Engineer: Which surface does this nanobody cover on its target, a bacterial phage-related protein?

The target is: MDKKRNLIFYKNHFSEFFDKLPVKVQNKMDQVLYMVMILERIPIKFFKHITGTDGLYEIRVEFSSDIYRIFCCFDDGNLIVLFNGFQKKSQKTPRKEIEKALSLKADYFNDKQNPF

The starting binder is: EVQLVESGGGLVQPGGSLRLSCAASGFNLRFYFMYWVRQAPGKGLEWVSEISAYGGDTKYPQSVRGRFTISRDNAKNTLYLQMNSLRPEDTAVYYCAKADGGLPVPPDDLNFDVRGQGTLVTVSS

Predicted structure:
Amino acid sequence: MDKKRNLIFYKNHFSEFFDKLPVKVQNKMDQVLYMVMILERIPIKFFKHITGTDGLYEIRVEFSSDIYRIFCCFDDGNLIVLFNGFQKKSQKTPRKEIEKALSLKADYFNDKQNPF
Amino acid sequence: EVQLVESGGGLVQPGGSLRLSCAASGFNLRFYFMYWVRQAPGKGLEWVSEISAYGGDTKYPQSVRGRFTISRDNAKNTLYLQMNSLRPEDTAVYYCAKADGGLPVPPDDLNFDVRGQGTLVTVSS
Repeated sequence: MDKKRNLIFYKNHFSEFFDKLPVKVQNKMDQVLYMVMILERIPIKFFKHITGTDGLYEIRVEFSSDIYRIFCCFDDGNLIVLFNGFQKKSQKTPRKEIEKALSLKADYFNDKQNPF
Repeated sequence: EVQLVESGGGLVQPGGSLRLSCAASGFNLRFYFMYWVRQAPGKGLEWVSEISAYGGDTKYPQSVRGRFTISRDNAKNTLYLQMNSLRPEDTAVYYCAKADGGLPVPPDDLNFDVRGQGTLVTVSS
């Protein structure tokens, strides 16, 4: 199968979240991340723009009744850069998680410009 | 706690093949840029392969391109280097290495977060 996108994980933010999840959730999350890599068009069930932001997206994962979100953005070369993830425990996405993701996005692009 | 352990080195004839393994512990290797580097006797470190997170893009210097293949098995938390058409100049201690964070290590400044102890590959008739 042809890969459509590459994933990059900015620092340890996502890995620290991922490693604390139950194995069955980790497996589901891996499946969704794989679909993000290979699907020509990613269904909105799995991937959505965060309205009101400059290019922030969420990867959407459900396992049983538990809901997880992973914030990310696009970069050149068909890259998707993943930042923070969290378990959604209410109907609204916590504003602090969006603000954290926007800060990480800014840090990522700044690090690219200043690699030393 | 974070460890990389290389294996699979040995003596092989020119033109032969060898597969190196790197077992990772203490971290999930799928999320990091991972590398194979080598050090020939009396030489500095030479970069020989890179793989991006989640089995993404691979890169090789011209000296090994078409002969070496980096890969990973996320379920086993293991990195591999398949080496084909081996030459005497491939003789070296081979190390796997982990980049820190989400950026690749520059090829002219091989400064890794973690590196293993190495496995010796000798290519000789």

Analyst: It covers the target's strand from Asn6 to Phe9, the following loop, and helical residues including Phe14, Phe18, Asp30, Leu33, Met37 and Asp111. Numbering is sequential along each chain, with no antibody scheme. The structures and all effects on binding are computed from a model's assessment of the interface, not measured.

Engineer: Take binder tyrosine 54 to arginine and glycine 102 to tyrosine. Tyr54 rests on target Leu7, Phe9, Leu33 and Met37 and hydrogen-bonds to Asp30; Gly102 grazes target Ile8 through Lys11.

Analyst: This is predicted to weaken binding greatly, so the start remains the working design. No reliable placement emerges. Arginine probably suits that oily patch poorly, and Tyr102 may crowd the strand.

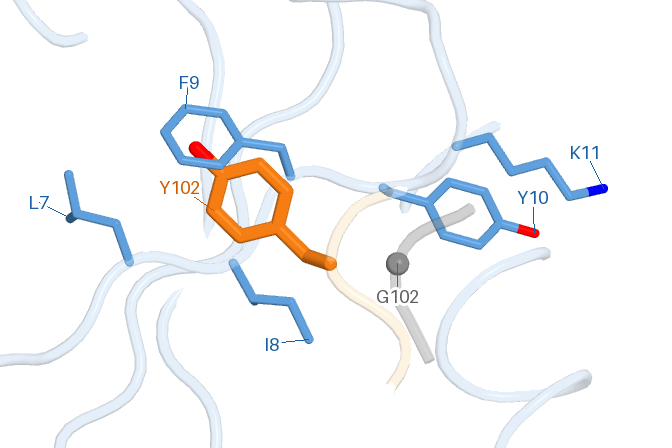
Glycine 102 to tyrosine is overlaid on the earlier pose beside target Leu7 through Lys11, with the old residue gray, the new orange and the target blue. Each close-up shows one of several predicted models, with close polar atoms joined by dashes; the text follows the consensus of the predictions, so the two can differ.

Engineer: What about phenylalanine 31 to tyrosine and leucine 103 to isoleucine? Phe31 nestles among target Phe9, Phe14, Ser15 and Phe18; Leu103 meets target Asp111.

Analyst: Predicted binding weakens sharply, and the pose is uncertain. Burying a hydroxyl among aromatic rings may be costly, though isoleucine's branching could also matter.

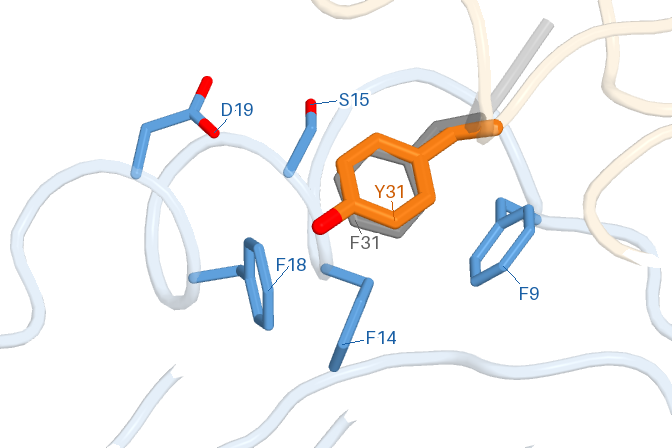
Phenylalanine 31 to tyrosine appears with target Phe9, Phe14, Ser15 and Phe18.

Engineer: And asparagine 28 to lysine with proline 106 to glycine? Asn28 brushes target Phe18 and Asp19, while Pro106 has no lasting contact.

Analyst: The pair is predicted to weaken binding. There is no dependable pose to explain why, but glycine might loosen the binder's CDR3 loop.

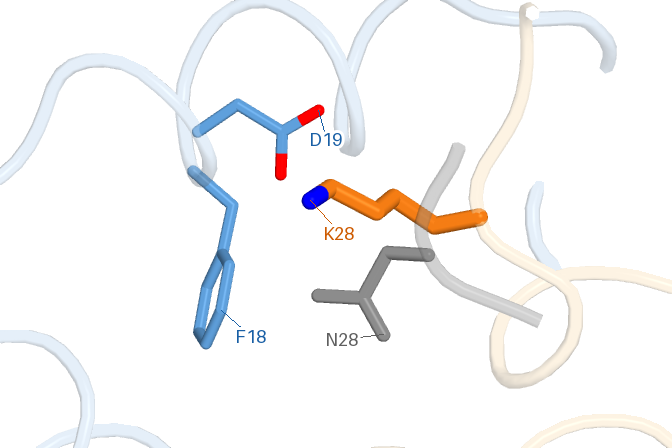
Asparagine 28 to lysine is shown beside target Phe18 and Asp19.

Engineer: In CDR1, consider phenylalanine 31 to glutamine and tyrosine 32 to aspartate. Phe31 sits in the target's aromatic cluster, and Tyr32 hydrogen-bonds to target Asn12 and Ser15.

Analyst: Much weaker binding is expected, with no settled placement. Two polar replacements probably cannot supply the rings' packing and reach.

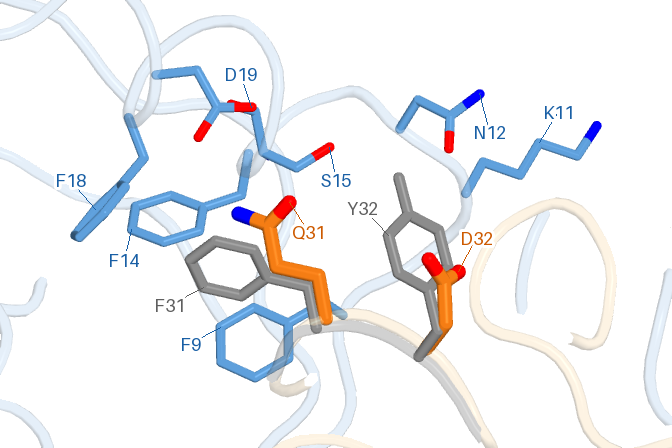
Phenylalanine 31 to glutamine and tyrosine 32 to aspartate are overlaid on the earlier pose near target Phe9, Asn12, Ser15 and Phe18.

Engineer: How about arginine 30 to lysine and leucine 103 to phenylalanine? Arg30 lies against target Phe18 and forms a salt bridge with target Asp30; Leu103 touches target Asp111.

Analyst: This variant is predicted to strengthen binding and becomes the working design. Lys30 keeps both contacts, and Phe103 spreads across target Tyr108, Asp111 and Lys112, although binder Asp57 loses its hydrogen bond to target Asn6. The ring's broader coverage plausibly helps, but neither edit is isolated.

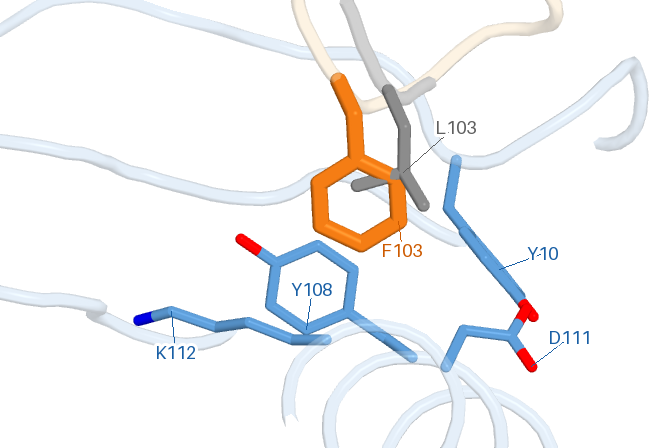
Leucine 103 to phenylalanine is drawn with target Tyr10, Tyr108, Asp111 and Lys112.

Engineer: From there, what of tyrosine 32 to leucine and tyrosine 54 to leucine? Tyr32 bonds to target Asn12 and Ser15; Tyr54 covers the oily patch and bonds to target Asp30.

Analyst: They are predicted to weaken binding severely, leaving the pose unresolved. Leucine's side chain makes no hydrogen bonds, a likely handicap at either site.

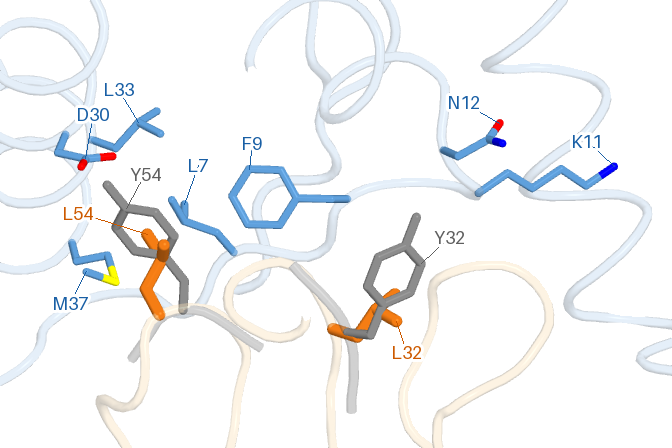
Tyrosine 32 to leucine and tyrosine 54 to leucine appear with target Phe9, Asn12, Asp30 and Leu33.

Engineer: Consider tyrosine 32 to serine and glycine 102 to arginine. Tyr32 has those same partners, and Gly102 now pairs backbone to backbone with target Phe9.

Analyst: Modelled binding is far weaker. Ser32 holds no stable contact, and Arg102 leans on target Tyr108 and Asp111 while binder Phe103 leaves Tyr108. Serine seems too short, and arginine may compete with the neighboring ring.

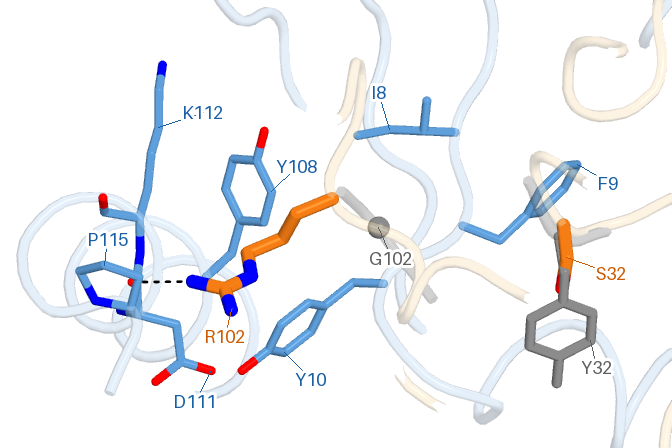
Tyrosine 32 to serine and glycine 102 to arginine are shown with target Phe9, Tyr108 and Asp111.

Engineer: What about asparagine 28 to lysine with alanine 53 to proline? Asn28 currently hydrogen-bonds to target Asp19; Ala53, in CDR2, touches target Phe9.

Analyst: Together they are predicted to strengthen binding, and both carry forward. Lys28 lies along target Phe18 and forms a salt bridge with Asp19, while Pro53 stays on target Phe9. Charge pairing and a stiffer loop may both contribute. Lys28 also appears in an earlier losing variant, so its companion edit or background seems to matter.

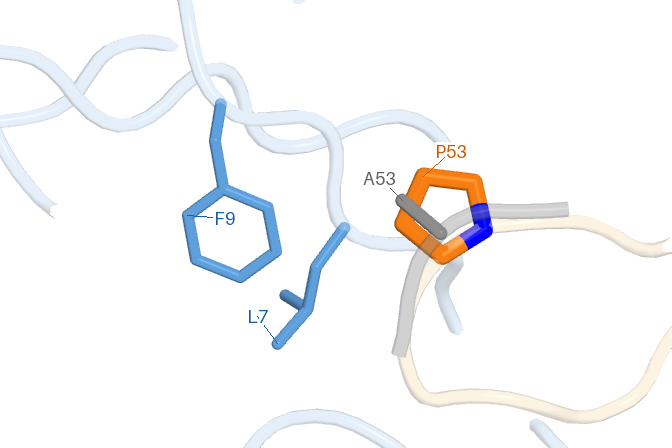
Alanine 53 to proline sits beside target Leu7 and Phe9.

Engineer: And glycine 55 to serine with aspartate 109 to threonine? Gly55's backbone hydrogen-bonds to target Lys3; Asp109 has no regular partner on the target.

Analyst: Predicted binding strengthens, so both join the working design. Ser55 rests against target Lys3 and hydrogen-bonds to Asn6, while Thr109 just grazes target Phe116. The small hydroxyl group probably suits this polar edge, though removing the charge at 109 could also help.

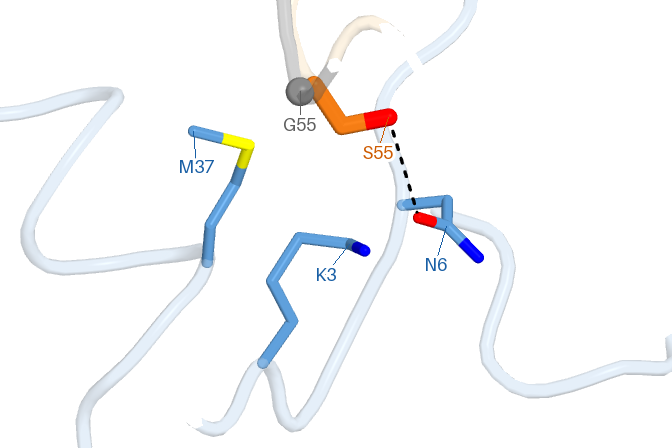
Glycine 55 to serine appears with target Lys3, Asn6 and Met37.

Engineer: Take phenylalanine 33 to tryptophan and serine 55 to aspartate. Phe33 contacts target Ile8, and Ser55 engages target Lys3 and Asn6.

Analyst: This is predicted to weaken binding. Trp33 still meets Ile8, but Asp55 makes only a backbone bond to Lys3. Binder Asp57 trades a salt bridge with target Lys3 for a bond to Asn6, and binder Gly101 loses its backbone bond to target Lys11. The rearranged polar network may be the cost.

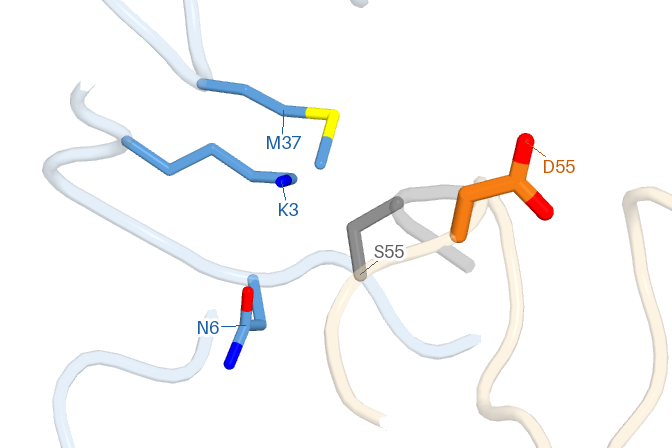
Serine 55 to aspartate is drawn near target Lys3, Asn6 and Met37.

Engineer: What of proline 53 to arginine and phenylalanine 103 to asparagine? Pro53 now covers target Ile8 and Phe9; Phe103 spans target Tyr10, Tyr108, Asp111 and Lys112.

Analyst: Binding is expected to weaken greatly, and no trustworthy pose results. Both edits put polar groups where nonpolar rings fit, probably sacrificing packing.

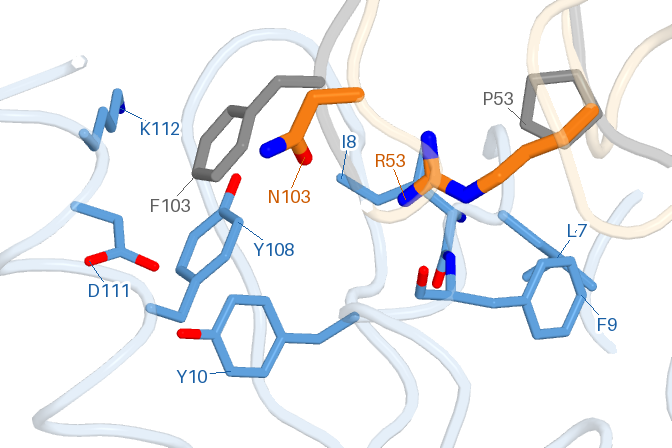
Proline 53 to arginine and phenylalanine 103 to asparagine are overlaid on the earlier pose near target Ile8, Phe9, Tyr10 and Tyr108.

Engineer: How about tyrosine 32 to tryptophan and glycine 101 to aspartate? Tyr32 bonds to target Asn12 and Ser15, Gly101 to the backbone of target Lys11.

Analyst: The prediction is much weaker binding. Trp32 presses on Lys11 and Asn12 without tyrosine's hydrogen bonds. Asp101 keeps the backbone bond but approaches target Asp111, and binder Gly102 loses its bond to target Phe9. Missing bonds and charge repulsion are both plausible causes.

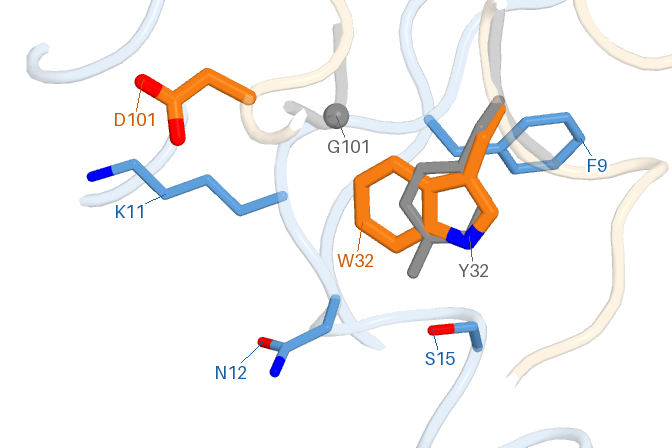
Tyrosine 32 to tryptophan and glycine 101 to aspartate appear with target Phe9, Lys11, Asn12 and Ser15.

Engineer: And tyrosine 32 to isoleucine with proline 53 to tyrosine? Tyr32 reaches target Asn12 and Ser15; Pro53 sits on target Ile8 and Phe9.

Analyst: Predicted binding weakens sharply. Ile32 finds no consistent partner, Tyr53 contacts target Leu7 and Phe9, binder Lys28 loses its salt bridge, and binder Phe103 leaves target Tyr10. Those distant changes suggest the whole binder shifts.

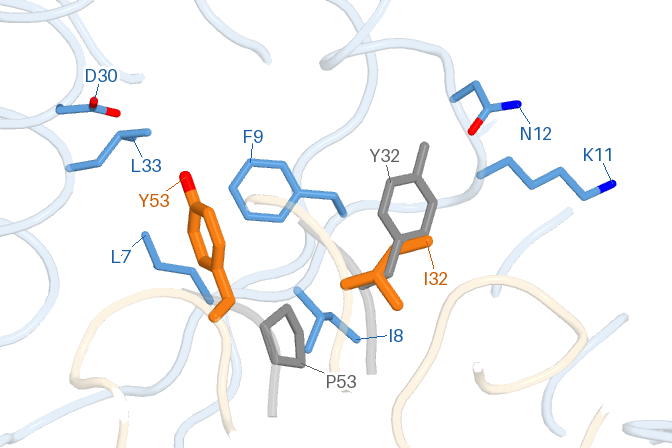
Tyrosine 32 to isoleucine and proline 53 to tyrosine are shown with target Leu7, Ile8, Phe9 and Asn12.

Engineer: Consider tyrosine 32 to methionine and aspartate 57 to glutamate. Tyr32 has its usual hydrogen bonds, and Asp57 forms a salt bridge with target Lys3.

Analyst: These are predicted to weaken binding greatly. Met32 only skims target Lys11, Glu57 bonds to target Asn6 instead, and binder Gly101 and Gly102 lose their backbone bonds. Tyrosine may help seat CDR3, though the longer acid could share the blame.

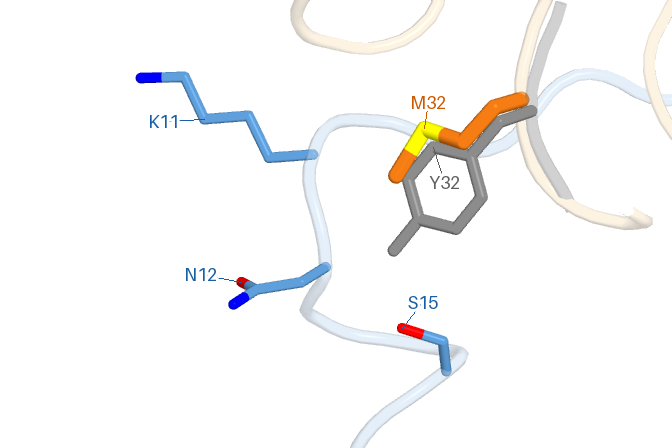
Tyrosine 32 to methionine is drawn beside target Lys11, Asn12 and Ser15.

Engineer: What about lysine 28 to leucine and phenylalanine 103 to isoleucine? Lys28 engages target Phe18 and Asp19; Phe103 covers target Tyr10, Tyr108, Asp111 and Lys112.

Analyst: Computed binding weakens. Leu28 retains only Phe18, and Ile103 only Asp111. Gains elsewhere, including a salt bridge from binder Asp100 to target Lys11, apparently cannot offset the lost charge pair and ring packing.

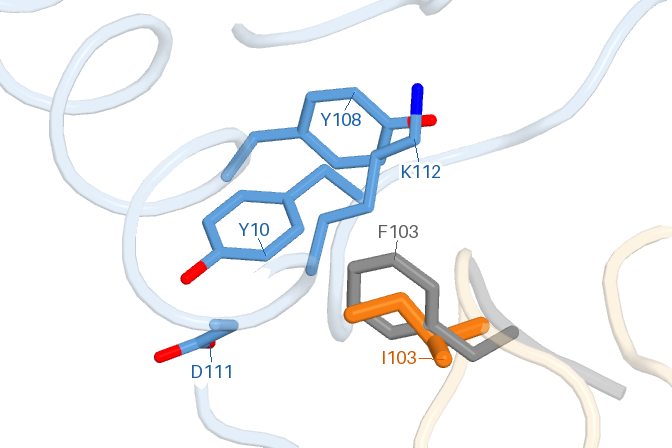
Phenylalanine 103 to isoleucine appears among target Tyr10, Tyr108, Asp111 and Lys112.

Engineer: In CDR3, take glycine 102 to proline and phenylalanine 103 to aspartate. Gly102 bonds to the backbone of target Phe9, and Phe103 occupies that same patch.

Analyst: Far weaker binding is predicted. Pro102 touches target Tyr10 and Tyr108, but the backbone bonds from binder positions 101 and 102 vanish, and Asp103 makes no lasting contact. Proline lacks a backbone amide hydrogen, which may break the pairing, and target Asp111 may repel aspartate.

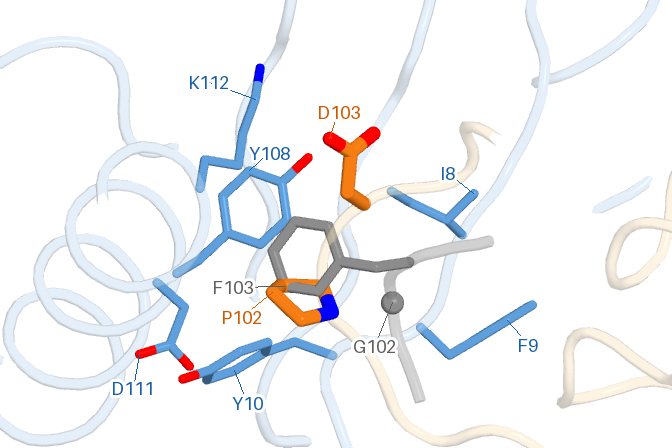
Glycine 102 to proline and phenylalanine 103 to aspartate are shown with target Phe9, Tyr10, Tyr108 and Asp111.

Engineer: And proline 104 to alanine with asparagine 111 to glycine? Pro104 has no stable target contact, and binder Asn111 merely brushes target Phe116.

Analyst: The variant is predicted to weaken binding. Ala104 grazes Phe116, Gly111 has no steady partner, and binder Gly101 and Gly102 lose their backbone bonds. The replaced residues may support the loop's shape from outside the main interface.

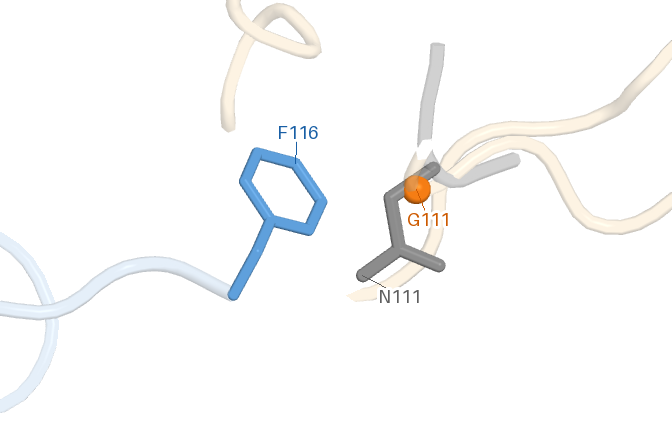
Asparagine 111 to glycine is drawn with target Phe116.

Engineer: What of phenylalanine 31 to leucine and proline 53 to leucine? Phe31 meets target Phe9, Phe14, Ser15 and Phe18; Pro53 meets target Ile8 and Phe9.

Analyst: Modelled binding weakens severely. Leu31 misses Phe14, while Leu53 picks up target Leu7 as binder Tyr54 loses it. Hydrogen bonds to target Asn12 and Lys11 also disappear. Shape seems to matter here beyond hydrophobicity alone.

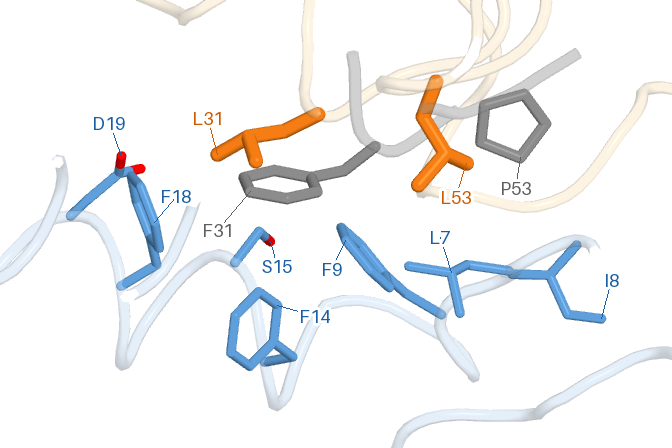
Phenylalanine 31 to leucine and proline 53 to leucine appear with target Leu7, Phe9, Phe14 and Phe18.

Engineer: Which design comes out best overall?

Analyst: The working design carrying Lys28, Lys30, Pro53, Ser55, Phe103 and Thr109 does, with a confidently modelled interface and far stronger predicted binding than the start.

Its sequence is: EVQLVESGGGLVQPGGSLRLSCAASGFKLKFYFMYWVRQAPGKGLEWVSEISPYSGDTKYPQSVRGRFTISRDNAKNTLYLQMNSLRPEDTAVYYCAKADGGFPVPPDTLNFDVRGQGTLVTVSS

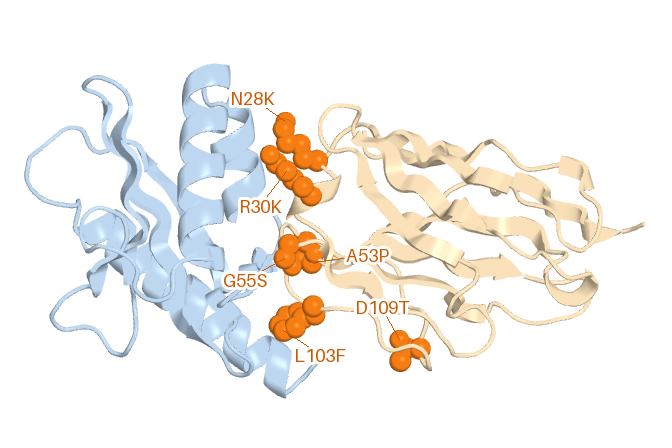
The whole final complex shows the target in pale blue and the binder in pale orange, with side chains that differ from the start as orange spheres.

Engineer: What does this target want from a binder?

Analyst: The edits come in pairs, so individual preferences are inferences. The predictions favor an aromatic core on the binder: Phe31 in the target's phenylalanine cluster, Tyr32 bonding to target Asn12 and Ser15, Tyr54 joining the oily patch to target Asp30, and Phe103 against target Tyr10 and Tyr108.

Around that core, they favor positive charges at binder 28 and 30 facing target Asp19 and Asp30, a compact residue such as proline at 53, and Ser55 and Asp57 near target Lys3. Glycines at binder 101 and 102 appear to let CDR3 pair with the target's backbone. They disfavor replacing the core rings, even with similar residues, adding bulk at 53, 101 or 102, placing acids near target Asp111, and loosening CDR3.